# Minibinder substitutions against a YchJ-like NTF2-like domain

This site posed a problem of mixed chemistry: aromatic and aliphatic side chains lay among charged and polar groups, spread over helices, strands and loops. A binder had to cover the nonpolar surface without leaving buried polar groups unpaired. The target was a YchJ-like middle NTF2-like domain-containing protein from Alteromonadaceae, possibly just one domain of it. All structures and effects described here came from calculation, not experiment.

Target sequence: MQPNVLPCPCGKPLTFEQCCQLLLVGKQTAANAEALMRSRFSAYVVEDYAYILATYGPEQRQTLSHADLEQSAVGTKWLRLVVHGASHAGLNAKVEFSAYYQAEQQFFVMHETSDFISENGRWYYTTGLIHKDSGPYMQQRNDLCLCGSGKKYKKCCA

Starting minibinder, 66 residues: MSFFSENDKHYEETVKLIKEKVKNGELSKEEKKLWLIFTSAPMPLEAKKKNFEKLEKLLKERLKKQ

Here is the predicted structure of the unmutated complex.
């Protein structure tokens, strides 16, 4: 069970089995918008597009398809999620985060504030807009390497 | 740093226009799908850019004819 003891892709200090997997398999529902966002990131990492589609709001689900989501993600490897904050106001919420990925041997960061709604006691993703600092990502020398080695970038992929 | 660097003002004005269209229910089905992929997360920046550029083109063509 060594692979199952690795930290959850969502960045919480829990294993995937103890964290987002519970949401992906339907054993728990997300308690808030941040938990939903973390579970959606993990779903992208494990390519569970059914979960991703099911967690869109009703209007979005009617417009988007499994194929749309899958095709948009071709050639992408999601590496890290950093949640900067979340705010809730009644049935609405926002989550600000940075998601790191690799495509065509280059690293990128997507920095976004996303909107969520609660409907019938469940949270759903609706829309979000990226921040202007999104783009190609140059790893800092002393940061943990995005490759997942556990080493600083300067001692790994630099 | 980002794909916005030289087009920031144009981008911001275009996004504002599209948000007004969304609020007023004025996007076609195709335009709405392009907007939803652009506003989805997480989503690769290349996919977002492709969909935004196509949406912008469709809207400009439609507004020019009106």
């Amino acid at each position: 069970m060594q692979p199952n003891v690795l930290p959850c892709p969502c960045g919480k200090p829990l294993t995937f089995e103890q964290c987002c997997q519970l949401l992906l398999v339907g054993k728990q529902t997300a308690a808030n918008a941040e938990a939903l966002m973390r579970s959606r990131f993990s779903a992208y990492v494990v390519e569970d597009y059914a979960y991703i589609l099911a967690t869109y709001g009703p209007e979005q689900r009617q417009t988007l398809s499994h194929a749309d989501l899958e095709q948009s993600a071709v050639g992408t490897k999601w590496l890290r999620l950093v949640v900067h904050g979340a705010s809730h106001a009644g049935l609405n919420a926002k989550v600000e985060f940075s998601a790191y990925y690799q495509a065509e041997q280059q690293f990128f960061v997507m920095h976004e504030t996303s909107d969520f709604i609660s409907e019938n006691g469940r949270w759903y993703y609706t829309t979000g807009l990226i921040h202007k600092d999104s783009g190609p990502y140059m790893q800092q020398r002393n940061d943990l390497c995005l490759c997942g080695s556990g080493k600083k970038y300067k001692k790994c992929c630099a | 740093m980002s794909f916005f660097s030289e087009n920031d003002k144009h981008y911001e004005e275009t996004v504002k226009l599209i948000k007004e269209k969304v609020k007023n229910g004025e996007l076609s089905k195709e335009e709405k799908k392009l907007w939803l992929i652009f506003t989805s997360a997480p989503m690769p920046l290349e996919a977002k850019k492709k969909n935004f550029e196509k949406l912008e083109k469709l809207l400009k063509e439609r507004l020019k004819k009106q």

The binder approached the target through its N-terminal region and a stretch running from helix 2, through a loop at positions 40–44, into helix 3. Each round was compared with the parent, the best design up to then. Substitutions always refer to the binder.

## Round 1: P42->T

P42->T was predicted to weaken binding. The loop proline had rested against target M37, F41, Y44 and W78. Threonine kept only Y44, through packing and a hydrogen bond, and the backbone of binder A41 lost its bond to target R40. This largely aromatic patch probably suited a rigid, nonpolar ring better.

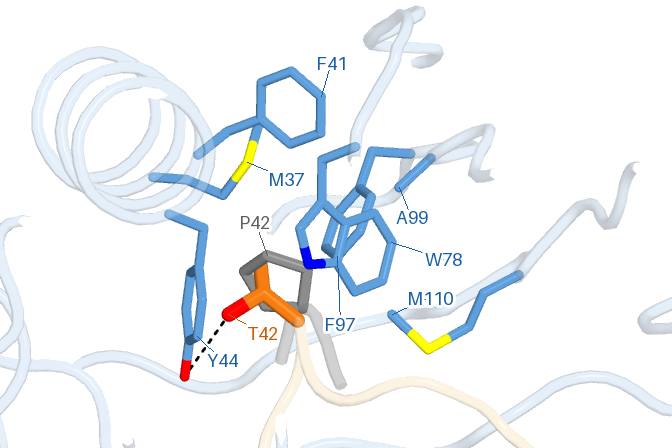
P42->T near target M37, F41, Y44 and W78, with the old side chain gray, the new one orange and target residues blue. Only one of the repeated predictions is pictured each time, with dashes for its possible hydrogen bonds; a bond that most other predictions lack is treated as absent in the text.

## Round 2: F38->R, S40->N

The calculation strongly disfavored F38->R with S40->N, and gave no reliable binding arrangement. In the parent, F38 in helix 2 lay against target L129, while loop residue S40 hydrogen-bonded to target Y56. A charge beside leucine or a larger group in the loop could each have been responsible.

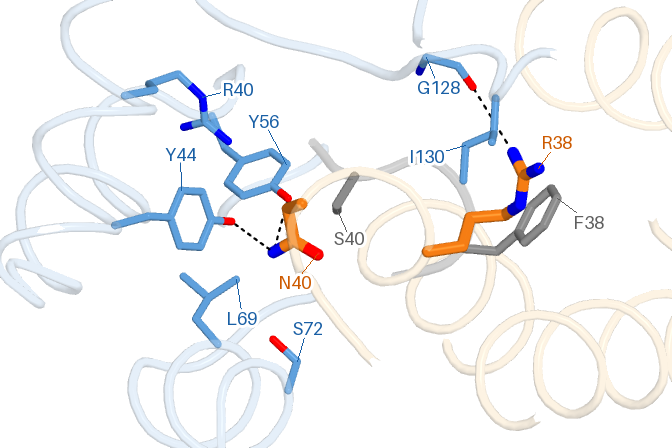
F38->R and S40->N with target Y56, G128 and I130.

## Round 3: E6->K

E6->K was predicted to strengthen binding and was carried forward. Neither residue at this N-terminal loop position touched the target consistently, and binder F3 lost its packing against target I130. The contacts did not explain the gain.

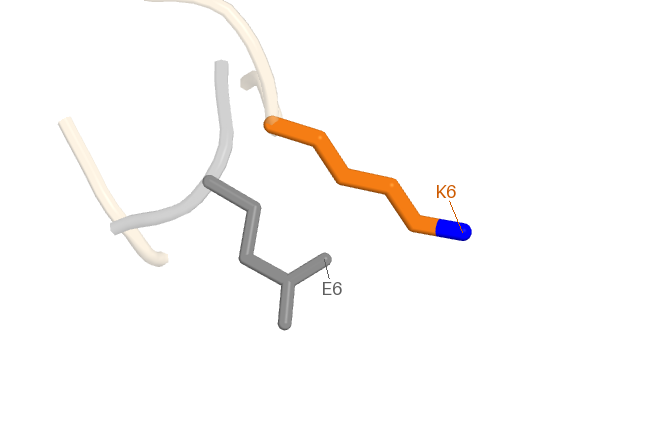
E6->K, with no target residue near enough to be drawn.

## Round 4: L36->I, S40->G, E46->Q

Together, L36->I, S40->G and E46->Q were favored by the calculation, giving a new parent. Isoleucine in helix 2 kept leucine's partners, target Q60, T63 and L64, while glycine gave up the hydrogen bond to target Y56. In helix 3, E46 had only grazed target Y101; the neutral glutamine hydrogen-bonded to it and lay against both Y101 and F108.

Binder K33 and P42 also picked up target T63 and R40, respectively, while binder A41 lost target F97. An uncharged amide between aromatic rings was a plausible benefit, but no substitution was tested alone.

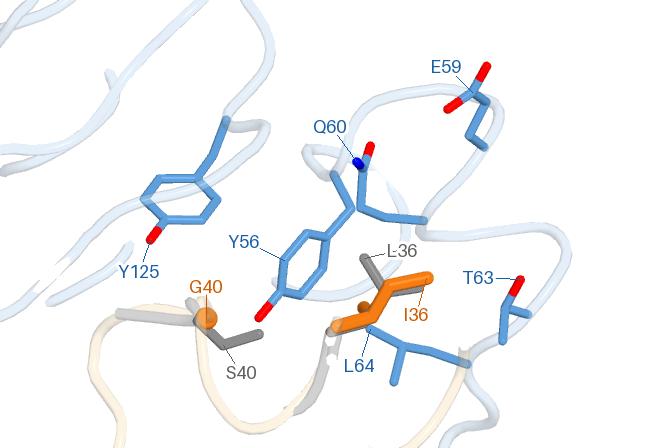
L36->I and S40->G beside target Y56, Q60, T63 and L64.

## Round 5: F3->L, F4->L, K33->E

A large loss of binding was predicted for F3->L, F4->L and K33->E, and the complex could not be modelled with confidence. Binder F4 had covered target I130, whereas F3 made only glancing contact. K33 in helix 2 had formed a salt bridge with target D68, so glutamate may have brought repulsion, although the smaller N-terminal side chains could also have contributed.

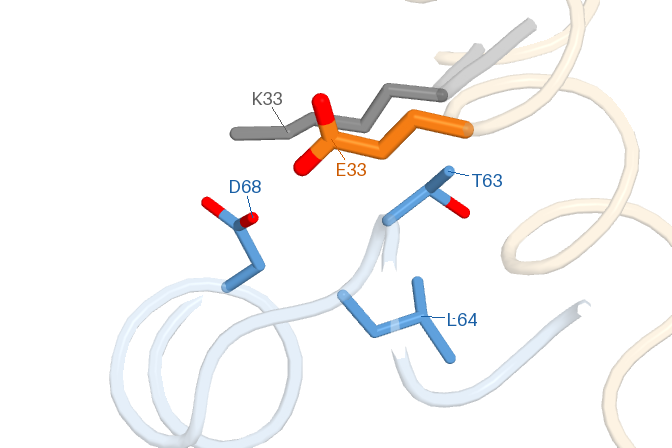
K33->E next to target T63, L64 and D68.

## Round 6: I36->T, A41->V

The pair I36->T and A41->V was heavily disfavored by the calculation. Threonine retained isoleucine's partners. Loop residue A41 had made backbone hydrogen bonds to target R40 and Y125, but valine lay against target L64 and L69 instead.

New backbone bonds from binder G40 and P42 to target Y56 and S72 came with lost packing at binder K33, I37 and F38. The branched valine may have displaced the loop and shifted helix 2 with it.

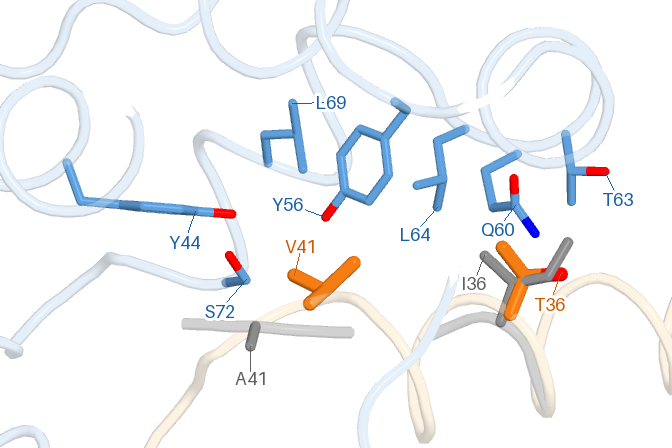
A41->V and I36->T near target Y56, T63, L64 and L69, with the old binder superposed on the new pose.

## Round 7: D8->M

D8->M left predicted binding essentially unchanged, and the parent was kept. Both side chains in helix 1 lay against target K132, suggesting that the negative charge was dispensable here. Binder P42 lost contact with target R40 at no evident cost.

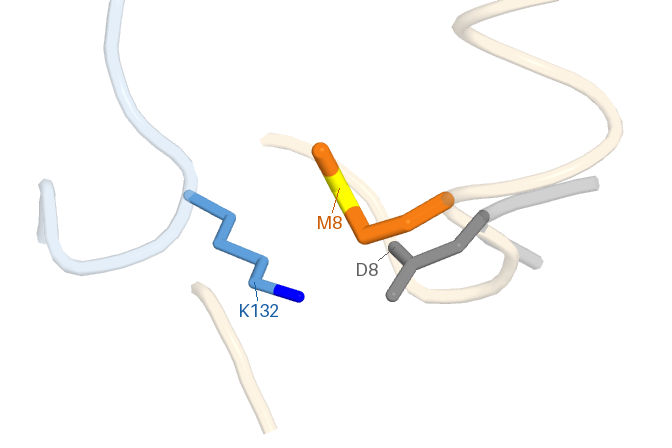
D8->M beside target K132.

## Round 8: I36->S, T39->R, P42->D

Combining I36->S, T39->R and P42->D was predicted to weaken binding greatly, with no dependable pose. T39, at the end of helix 2, had touched target T127 and hydrogen-bonded through its backbone to target Y125 and G128. Arginine may have crowded this close approach to the strands, while serine removed nonpolar bulk and aspartate brought charge to proline's aromatic patch.

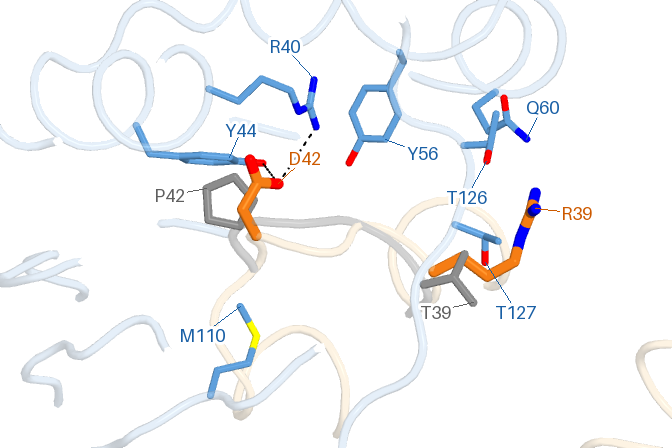
T39->R and P42->D among target R40, Y44, Y56 and T127.

## Round 9: I36->L, Q46->F

I36->L with Q46->F was strongly disfavored by the calculation. Leucine met the same target residues as isoleucine. Phenylalanine lost glutamine's hydrogen bond to target Y101 and its packing on F108, and merely brushed the nearby surface. Since the starting design had accommodated L36, position 46 was the likelier cause.

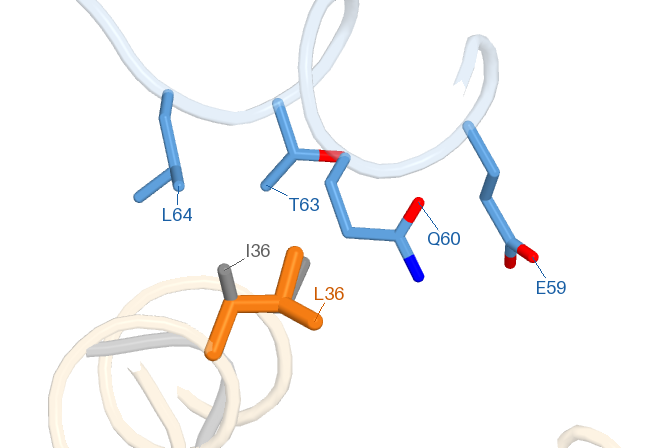
I36->L against target E59, Q60, T63 and L64.

## Round 10: F3->I, A41->L

Predicted binding fell sharply with F3->I and A41->L. Isoleucine made no lasting target contact, and leucine lost alanine's backbone bonds to target R40 and Y125. Binder K32 reached target E59, but binder F38, P42 and P44 lost target L129, R40 and W78, respectively. As with valine, a larger residue at 41 seemed to unseat the loop.

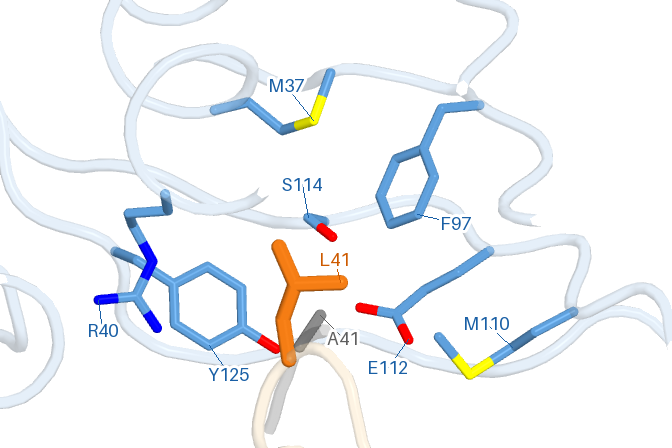
A41->L among target R40, F97, M110, E112 and Y125.

## Round 11: M1->Y, F3->R

The calculation strongly disfavored M1->Y with F3->R. Tyrosine reached target F108 and P136, where methionine had held no stable contact, but arginine lost even the light touch of F3. Binder P42, L45 and Q46 lost packing on target R40, M110 and Y101, respectively. The new terminal contact apparently did not make up for a loosened center.

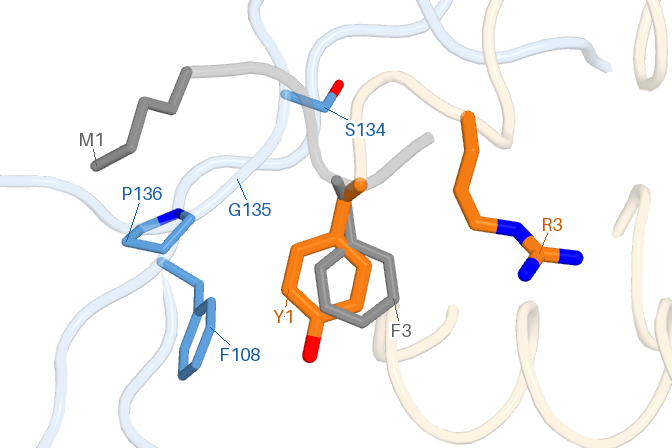
M1->Y and F3->R near target F108 and P136, with the old binder superposed on the new pose.

## Round 12: I36->L, A41->P

I36->L and A41->P were predicted to weaken binding severely, leaving the binder's placement uncertain. Proline lacks a backbone NH and restricts the chain's shape, either of which could have disrupted alanine's bonding to target R40 and Y125. The return to leucine was the milder chemical change.

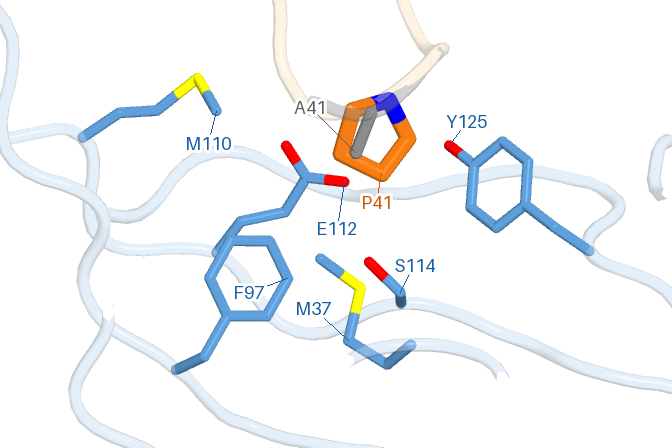
A41->P near target M37, F97, E112 and Y125.

## Round 13: F4->Y, I36->V

F4->Y with I36->V was disfavored by the calculation. Tyrosine still covered target I130, and valine still met target Q60, T63 and L64. Packing was lost between binder P42 and target R40, and between binder Q46 and target Y101. The contacts did not show which substitution was responsible.

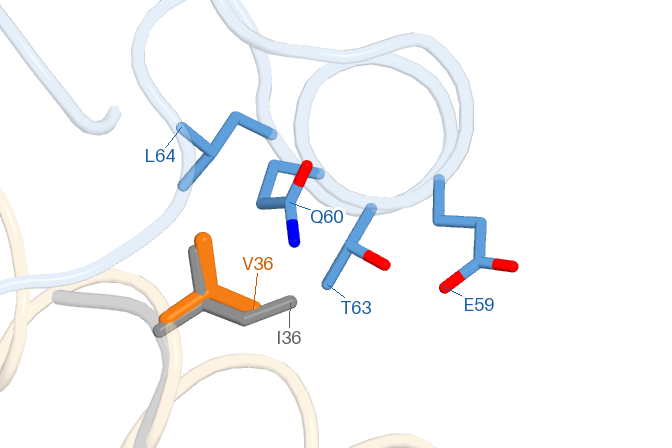
I36->V beside target E59, Q60, T63 and L64.

## Round 14: P44->R

On its own, P44->R was predicted to weaken binding greatly. The loop proline had nestled against target T76, W78 and Y101. Arginine kept Y101 and formed a salt bridge with target E104, but the loop and helix 2 showed the same exchange of contacts as in round 6. A compact ring probably seated the binder in a way that a long, charged chain could not.

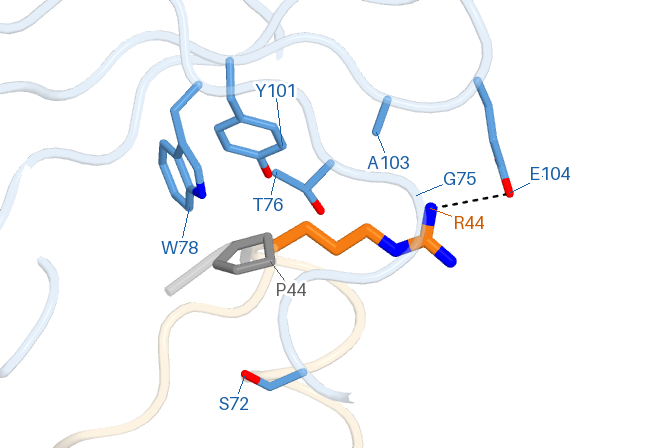
P44->R with target T76, W78, Y101 and E104.

## Round 15: F3->S, P44->Y, Q46->I

F3->S, P44->Y and Q46->I were heavily disfavored by the calculation, which found no trustworthy pose. Tyrosine may have been too large for proline's place by target W78, and isoleucine could not reproduce glutamine's side-chain hydrogen bonding at target Y101. Serine also removed the N-terminal ring, so the causes could not be separated.

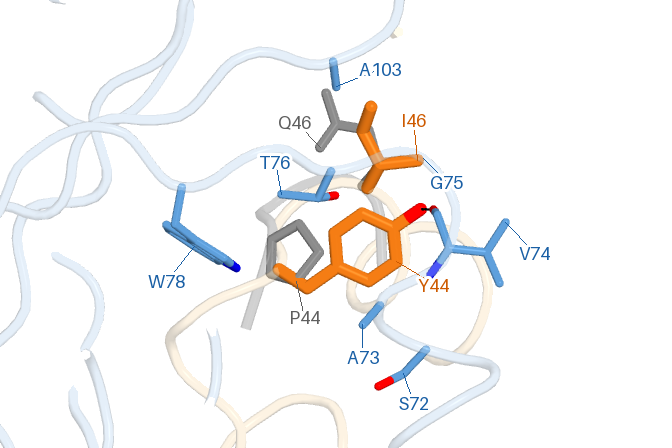
P44->Y and Q46->I near target S72, T76, W78 and A103.

## Round 16: I36->L, A41->E, Q46->I

Much weaker binding was predicted for I36->L, A41->E and Q46->I, again without a convincing complex. Glutamate added bulk and charge where alanine had fitted against target Y125, and the amide facing target Y101 was gone. Either could have accounted for the drop.

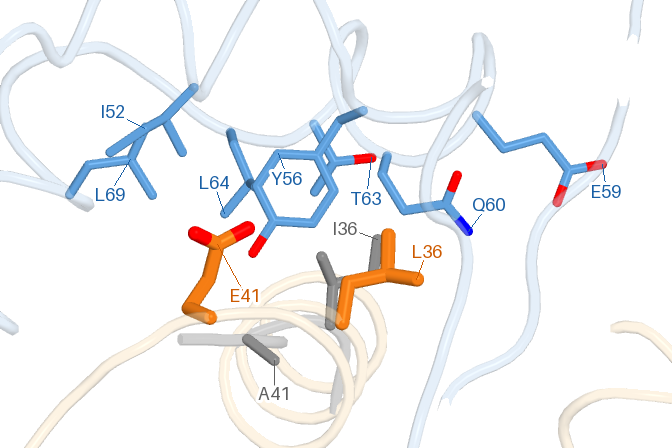
A41->E and I36->L near target Y56, Q60, T63 and L64, with the variant superposed on the earlier design's pose.

## Round 17: D8->N, P44->Y

The calculation strongly disfavored D8->N with P44->Y and could not place the binder reliably. Position 8, beside target K132, had already tolerated losing its charge. That pointed to the tyrosine, which replaced the small, rigid ring lying against target W78 and Y101.

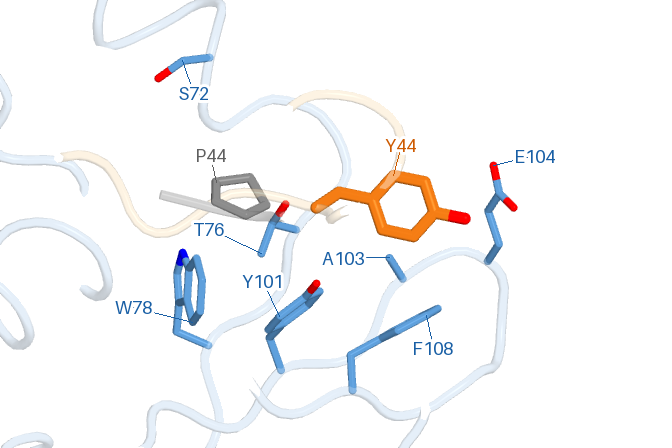
P44->Y among target T76, W78, Y101 and F108.

## Round 18: F3->Y, L63->E

F3->Y with L63->E was predicted to strengthen binding, and this design became the parent. Tyrosine settled against target P136, which phenylalanine had only skimmed, and binder A41 regained target F97. Binder position 63, in helix 3, had no persistent target contact before or after. Aromatic rings pack well on proline, but the gain could not be assigned to tyrosine alone.

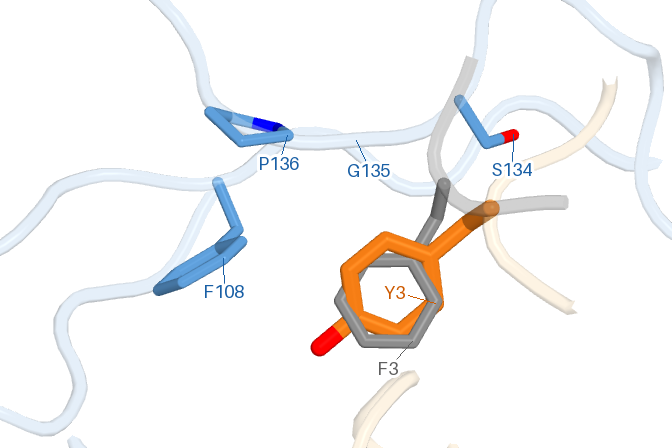
F3->Y beside target F108, S134, G135 and P136.

## Round 19: M1->W, Y3->H, I36->H

M1->W, Y3->H and I36->H were disfavored by the calculation. Tryptophan reached target G135, but H3 lost tyrosine's hold on target P136. H36 kept isoleucine's partners and added a hydrogen bond to target T63, which binder K32 now touched in place of K33. Binder A41 and Q46 lost packing on target F97 and Y101, losses that may have outweighed the additions.

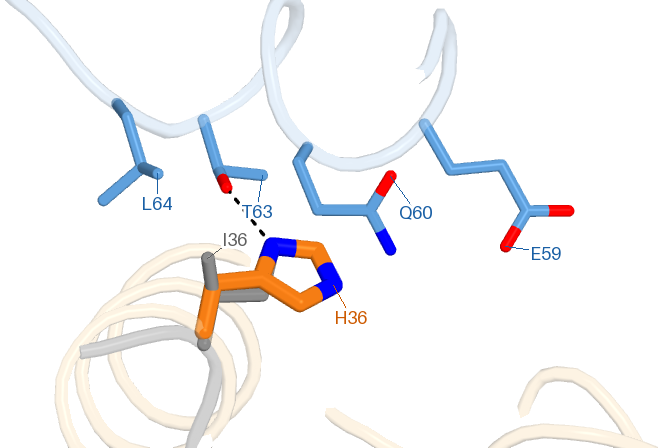
I36->H against target E59, Q60, T63 and L64.

## The resulting design

The best design was that of round 18, carrying F3->Y, E6->K, L36->I, S40->G, E46->Q and L63->E. It was predicted to bind far more strongly than the starting design, with a confidently modelled interface.

Final sequence: MSYFSKNDKHYEETVKLIKEKVKNGELSKEEKKLWIIFTGAPMPLQAKKKNFEKLEKLLKEREKKQ

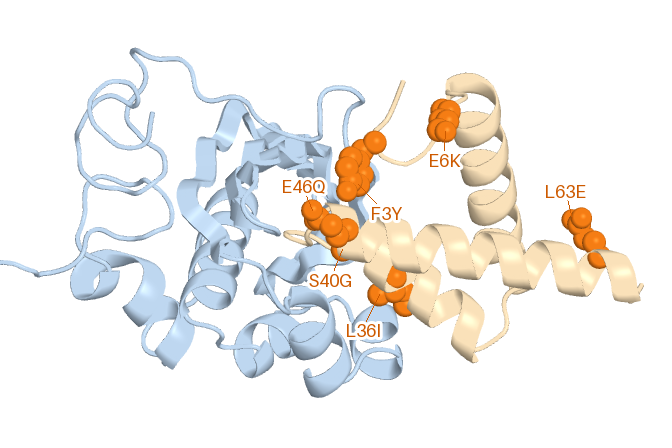
The final complex, with the target pale blue, the binder pale orange and side chains that differ from the start as orange spheres.

## What the target wanted from a binder

The predictions favored small, rigid residues in the binder's central loop: P42 against target M37, F41, Y44 and W78, and P44 against target T76, W78 and Y101. Each had a single substitution disfavored. A41 lay against target F97 and Y125, with backbone bonds to R40 and Y125. Every larger replacement fared much worse, though always alongside other changes.

In helix 2, the favored design had cationic K33 at target D68, nonpolar I36 and I37 at target L64, F38 on target L129, and the T39 backbone bonded to target Y125 and G128. In helix 3, L45 covered target M110 and I130, the neutral amide of Q46 bonded to target Y101, and K48 paired with target E112. Near the N-terminus, aromatic Y3 and F4 covered target P136 and I130, while D8 and E12 paired with target K132, though D8 was replaceable. Binder E12, I37, L45 and K48 were never varied.

The calculations argued against bulk or charge at binder positions 41, 42 and 44 and, less directly, against an acid at 33 or a hydrophobic residue at 46. A new salt bridge or terminal contact did not pay when packing around the central loop was lost.